# Mutating a minibinder against a cupredoxin domain

A tryptophan on a β-strand was the most distinctive residue of this binding site, lying near loops rich in leucine, threonine and histidine. The target was a cupredoxin domain-containing protein from a Gemmatimonadota bacterium, and the binder was a 91-residue helical miniprotein.

Target sequence: MSRASRRFFIAVATVLTLEACGDDILAPVEGTVFVSITDNAFQPETVAVSLGGSVRWTNQGTTLHSVVQDDGLWHSELLSPTWWFDVRFDDPGTFPYHCTLHQEAGTVIVQ

Starting binder: GKKKKLPYDPPPEAIKALTKLLAILAKKKGYGPPPEEPPVITQADLAALAETFEEYPELREILEDMFMSSDDPEDRAAWKKFEAELKAKAS

Structure prediction before any mutation:
């Protein structure tokens, strides 16, 4: 009885918040791009994202990494394994970036 | 352009200790995942960090800058306390 009542309450709140698209989490929004940080590369090395879209970097390596835009427009702190960092892009352009600790580099193209 | 780099990575126990230190800052930034509880820096962690910073002085500089450039005075104080504990451990 009480379990069903709590489940219905949570489901109602979730339905109201997900009414726009019930599959947003399972089907990435057009503007969301994921980059994996390995111990020696950003994968993919170059990604394209739509204006207003975001990129999420996730450290899937075994050591510390960072994501620092070459001209200083944005930067993460040091990212431990499993940690992530997000940037939203509101301006078109080409944004090269690198890790402060290693040789890996990448590029975000926003159009 | 030239990029700052490490010649080789710290060992796993150093990474664990560094992660605890970084988690202090992560609680207030939009990057994750921070721990639910504040991290506890143990004596084993201090030993690993002391050795790590001797071998990787650039990493020490990066971490010090991260803490000391924080707008939160508690972060700056945390670094100074950590520095004092490192000096005590080294002696």
């Amino acid at each position: 009885m009480s379990r069903a009542s709590r489940r219905f309450f949570i489901a109602v709140a979730t339905v109201l918040t997900l009414e726009a698209c019930g599959d947003d989490i399972l089907a990435p929004v057009e503007g969301t791009v994921f980059v994996s940080i390995t111990d020696n590369a950003f994968q993919p090395e170059t990604v394209a994202v739509s204006l207003g879209g975001s990129v999420r970097w996730t450290n899937q390596g075994t050591t510390l990494h960072s994501v620092v835009q070459d001209d200083g427009l944005w930067h993460s702190e040091l990212l431990s394994p499993t940690w992530w960092f997000d940037v939203r892009f509101d301006d078109p352009g080409t944004f090269p970036y690198h890790c402060t600790l290693h040789q890996e580099a990448g590029t975000v193209i926003v159009q | 352009g030239k990029k700052k780099k490490l010649p080789y990575d710290p060992p796993p126990e150093a990474i664990k200790a560094l992660t605890k230190l970084l988690a202090i800052l992560a609680k207030k930034k939009g990057y994750g995942p921070p721990p639910e509880e504040p991290p506890v820096i143990t004596q084993a962690d201090l030993a690993a960090l002391a050795e790590t910073f001797e071998e990787y002085p650039e990493l020490r500089e990066i971490l010090e800058d991260m803490f000391m450039s924080s707008d939160d005075p508690e972060d700056r104080a945390a670094w100074k306390k950590f520095e004092a504990e490192l000096k005590a451990k080294a002696s």

All structures and outcomes here were predicted by a model, and real binding may differ.

At the start, the binder's first helix lay across that tryptophan, W83, and the target's T63, L64, L78, S80 and P81. Its third helix met target E77, L78 and L101, while its N-terminal loop ran past target H98, L101 and H102.

## Trial 1: L6->V

Binder L6 rested against target L101 and shared a backbone hydrogen bond with it. With valine there, computed binding went down. V6 made no lasting contact, and binder K3 and D9 stopped packing against target H98 and H102, respectively. The shorter, β-branched side chain probably anchored the loop less well.

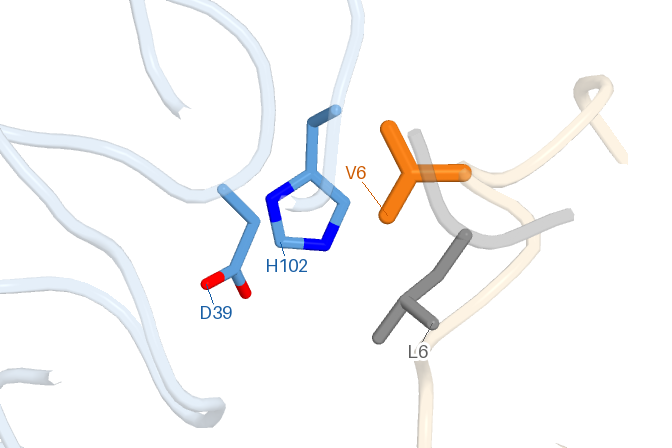
L6->V near target D39 and H102, with the old side chain in gray, the new one in orange and target residues in blue. In every panel, a dashed line is a polar contact in that particular model; the text goes by what most predictions agree on, which may be fewer bonds.

## Trial 2: L63->W

Binder L63, in the third helix, lay against target L78. Tryptophan was strongly disfavored by the calculation, which could no longer place the binder reliably. The indole ring may have been too large for a space that accommodated leucine.

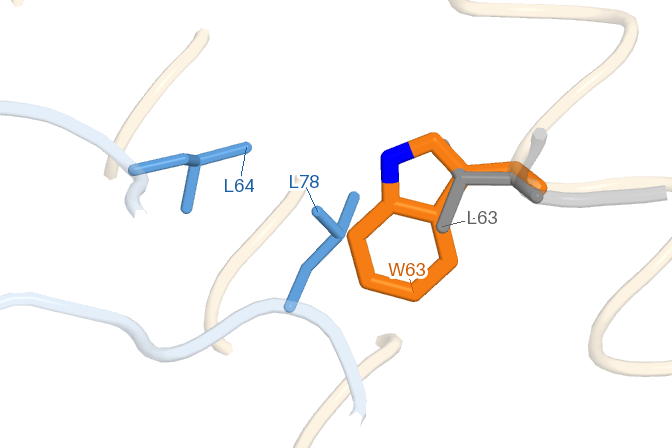
L63->W, superimposed on the earlier pose beside target L64 and L78.

## Trial 3: I15->L

Binder I15, in the first helix, touched target T63 and P81. On changing it to leucine, the modelled interface deteriorated sharply. L15 met target L64 and P81, and the binder shifted. Its K29 gained a salt bridge to target E77, but its N-terminal loop lost contacts with target T63, H98 and L101. Moving a single branch point apparently altered how the helix sat.

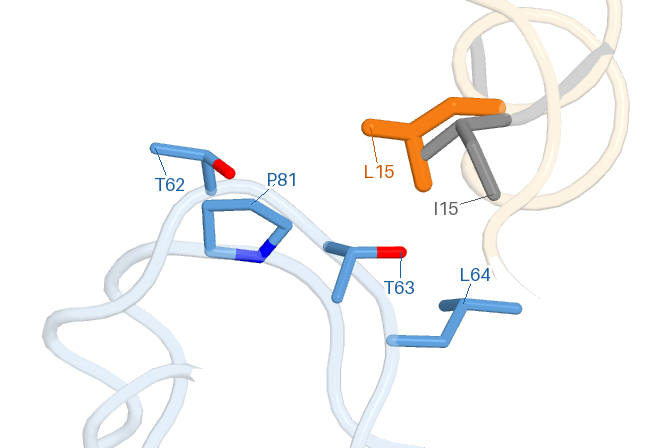
I15->L among target T62, T63, L64 and P81.

## Trial 4: Y31->G

Binder Y31, in the loop after the first helix, leaned on target E77, L79 and W83. Replacing it with glycine made computed binding go up, and this became the best design so far.

G31 only grazed target W84. However, binder L25 now reached target E77 and binder K5 reached target L101, although K3 left target H98. Removing the ring may have let the helix settle against E77, or glycine may have eased the loop's turn.

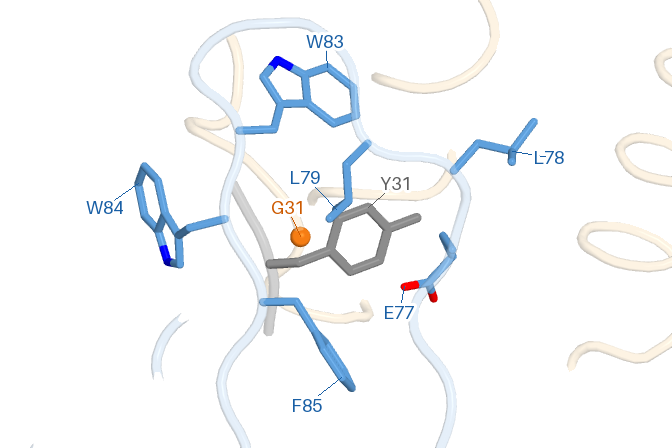
Y31->G beside target E77, L79, W83 and W84.

## Trial 5: A26->I

In the design carrying G31, binder A26 of the first helix had no persistent target contact. Isoleucine was disfavored by the calculation. I26 reached target E77 and W83, while the N-terminal loop rearranged, gaining contacts with target H98 and T100 but losing that between binder K5 and target L101. The added bulk may have nudged the helix, though the contacts gave no clear explanation.

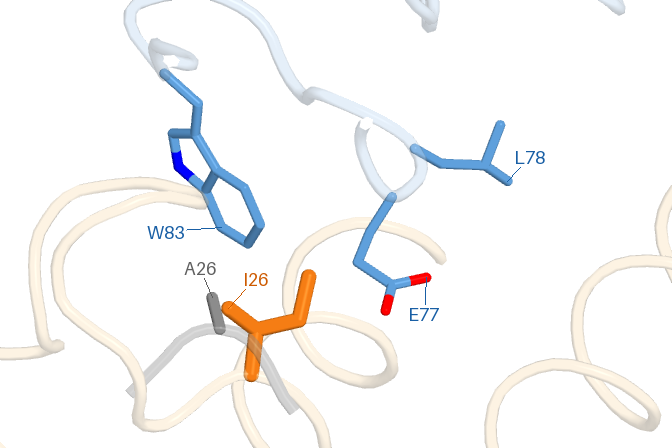
A26->I facing target E77, L78 and W83.

## Trial 6: L18->Y

Binder L18, in the first helix, sat against target L64. Tyrosine sent computed binding steeply down. Y18 kept that partner, also touched target L78 and hydrogen-bonded to its backbone. Yet binder K5 lost its backbone partners, target C99 and H102, and its packing against H102. The larger ring plausibly gained local contacts at the expense of the fit elsewhere.

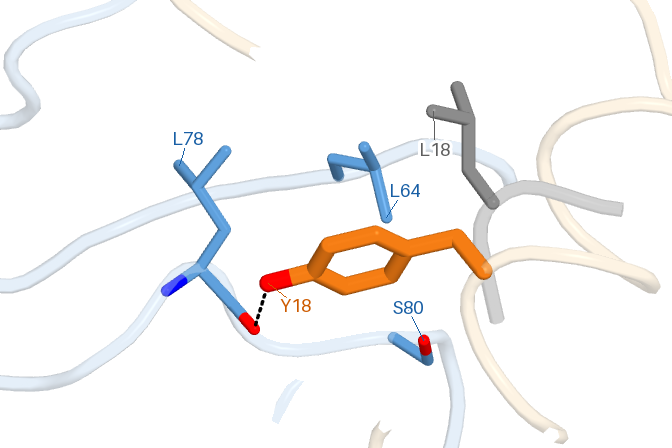
L18->Y with target L64, L78 and S80.

## Trial 7: L22->Q

Binder L22, one helical turn further on, nestled among target L64, L78 and W83. The modelled interface deteriorated with glutamine.

Q22 still touched L78 and W83, and formed hydrogen bonds to target S80 and the L78 backbone. Binder K29 and P33 found new partners, but L18 left target L64, L25 left target E77, and G32 lost its backbone bond to target W84. An amide was probably a poor substitute for leucine in such nonpolar surroundings.

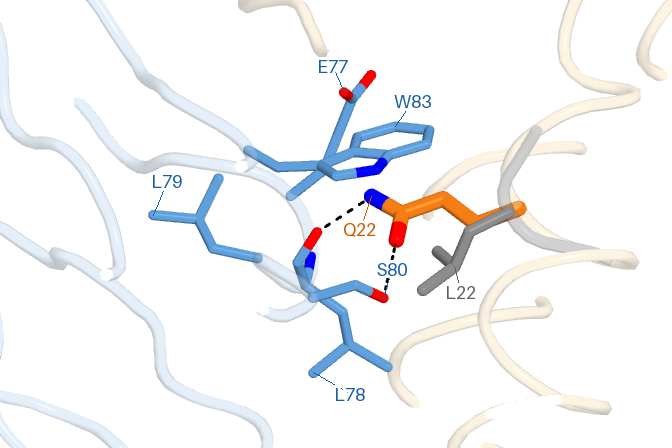
L22->Q among target E77, L78, S80 and W83.

## Trial 8: I15->V

Valine shortened binder I15, the neighbor of target T63 and P81, by one carbon. Computed binding stayed about level, and isoleucine was retained. V15 touched only P81, so the T63 contact appeared dispensable. Unlike leucine, valine preserves isoleucine's β-branch, which may explain the tolerance.

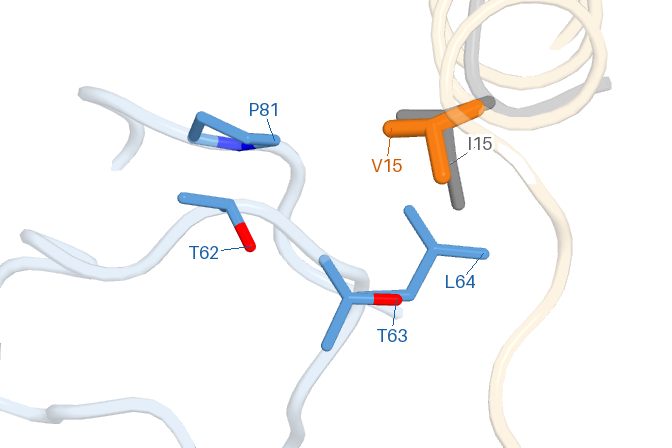
I15->V near target T62, T63, L64 and P81.

## Trial 9: I15->G

Glycine removed the side chain with which binder I15 met target T63 and P81. The calculation heavily disfavored this mutation and gave no dependable placement. Glycine would leave P81 uncovered and also tends to destabilize helices, so either effect could have contributed.

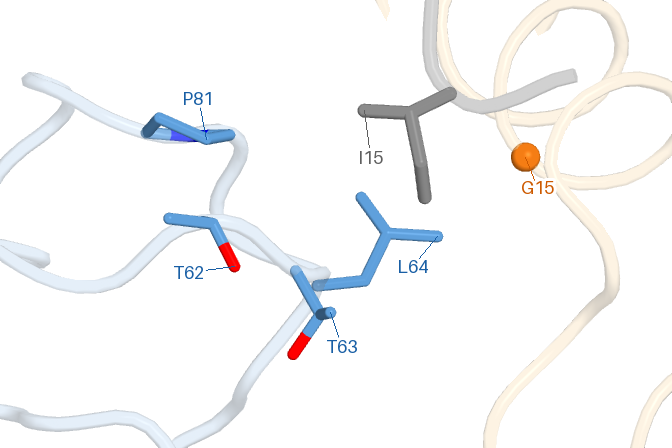
I15->G opposite target T62, T63, L64 and P81.

## Trial 10: L22->I

Binder L22, in contact with target L64, L78 and W83, was exchanged for its isomer. Computed binding went down. I22 kept the same partners, but binder L25 lost target E77, as it had with Q22. Nonpolar character alone seemed insufficient, and leucine's shape probably mattered too.

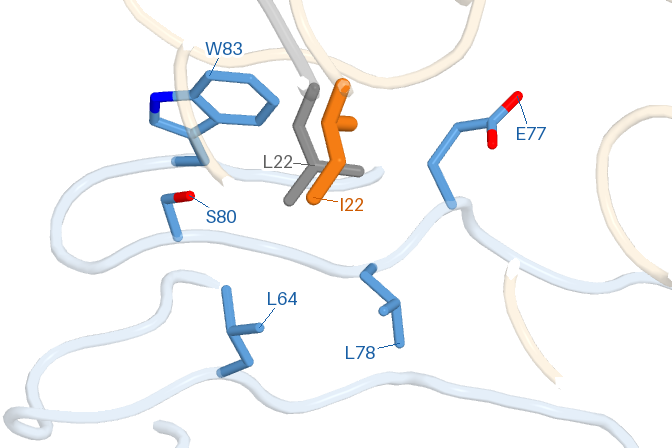
L22->I surrounded by target L64, E77, L78, S80 and W83.

## Trial 11: I15->E

This mutation put a negative charge where binder I15 touched target T63 and P81. The modelled interface deteriorated severely, leaving the binder's position uncertain. Glutamate lacks the β-branch, and its carboxylate would likely give up water without finding a positive partner.

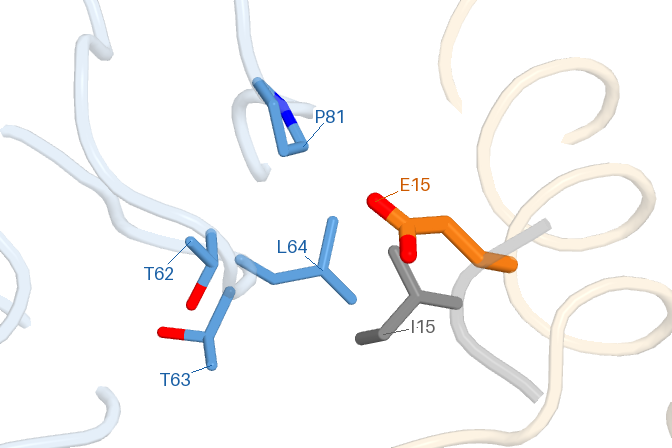
I15->E next to target T62, T63, L64 and P81.

## Trial 12: L59->F

Binder L59, in the third helix, contacted target L101. Phenylalanine drove computed binding far down. F59 spanned target L64, L78 and L101, while binder L25 parted from target E77. The ring may have crowded this leucine cluster, although the contacts hardly accounted for so large a decline.

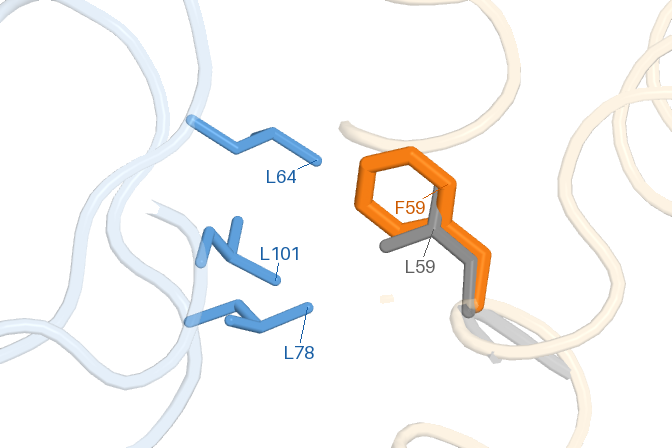
L59->F against target L64, L78 and L101.

## Trial 13: E85->M

Binder E85, in the fourth helix, made no regular contact with the target. Methionine left computed binding essentially unchanged and was not carried forward. M85 also stayed clear of the target, consistent with a position outside the interface. The backbone bond between binder G32 and target W84 disappeared at little apparent cost.

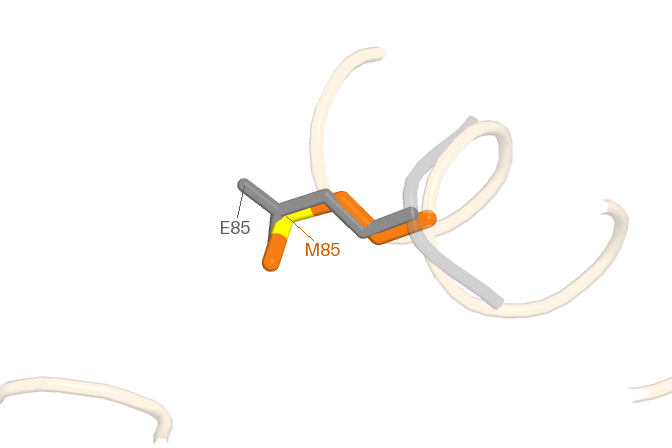
E85->M, with no target residue close enough to be drawn.

## Trial 14: T19->Y

Binder T19, in the first helix, hydrogen-bonded to target S80 and fitted against both S80 and W83. Tyrosine was strongly disfavored by the calculation, and no trustworthy binding arrangement emerged. Its hydroxyl lies much farther from the backbone than threonine's, so it probably could not preserve the bond, and its ring may not have fitted.

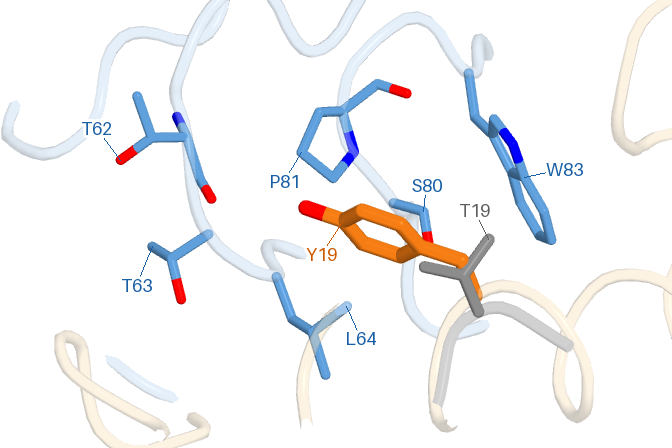
T19->Y, superimposed on the earlier pose near target S80, P81 and W83.

## Trial 15: D9->L

Binder D9, in the N-terminal loop, touched target T63 and H102 and hydrogen-bonded to the histidine. With leucine, computed binding dropped sharply and the model could not settle on a complex. Leucine resembles aspartate in outline but its side chain cannot form hydrogen bonds, suggesting that the polar link was important.

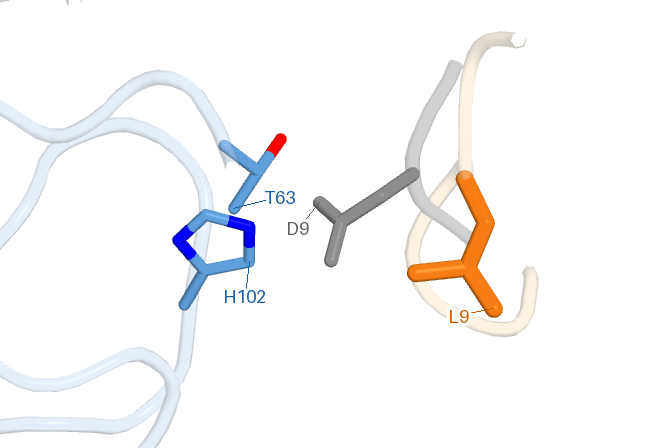
D9->L, superimposed on the earlier pose beside target T63 and H102.

## Trial 16: M66->E

Binder M66, in the third helix, lay along target E77 and L78. The modelled interface improved with glutamate, and the mutation was kept.

E66 retained both contacts and added a hydrogen bond to the L78 backbone. Binder P33 gained target T82, while G32 lost its bond to target W84. A carboxylate near E77 might seem unwelcome, but accepting a bond from the backbone NH of L78 probably outweighed any repulsion.

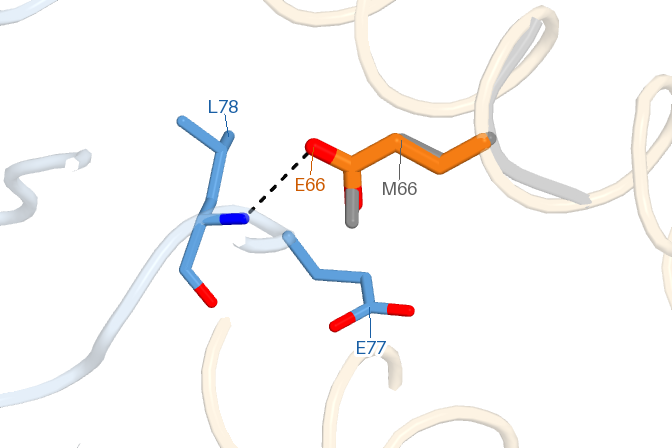
M66->E alongside target E77 and L78.

## The resulting design

The best design overall carried Y31->G + M66->E. It was strongly favored over the start by the calculation, and its interface was predicted with confidence. Binder G31 now supplied the backbone hydrogen bond to target W84.

Final binder: GKKKKLPYDPPPEAIKALTKLLAILAKKKGGGPPPEEPPVITQADLAALAETFEEYPELREILEDEFMSSDDPEDRAAWKKFEAELKAKAS

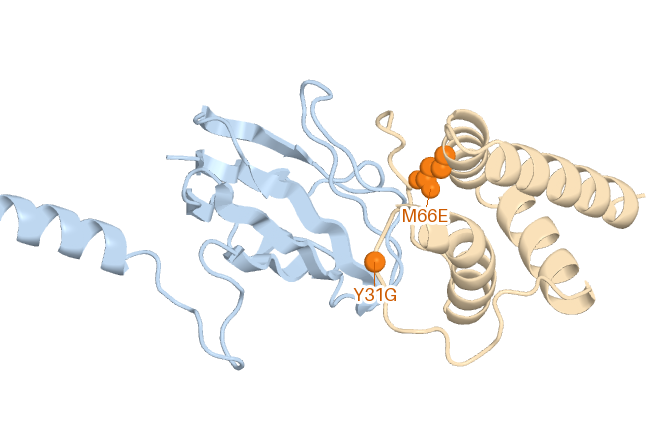
The whole final complex, with the target in pale blue, the binder in pale orange and side chains differing from the start as orange spheres.

## What the predictions favored at this site

The predictions favored moderately sized aliphatic side chains over the target's L64, L78, W83 and L101, supplied by leucines at binder positions 6, 18, 22, 59 and 63. Opposite target P81, position 15 called for a nonpolar, β-branched residue, either isoleucine or valine.

Polar groups were favored where they met particular partners: binder D9 with target H102, T19 with target S80, and E66 with the backbone of target L78. Small residues were preferred near target W83 and W84, with alanine at binder position 26 and glycine at 31.

The calculation argued against aromatic rings at binder positions 18, 19, 59 and 63, polar replacements at 15 and 22, glycine at 15, and leucine at 9. Even swaps between leucine and isoleucine were disfavored at 15 and 22. Extra contacts at a mutated residue often accompanied lower computed binding, so each gain had to be weighed against changes across the rest of the interface.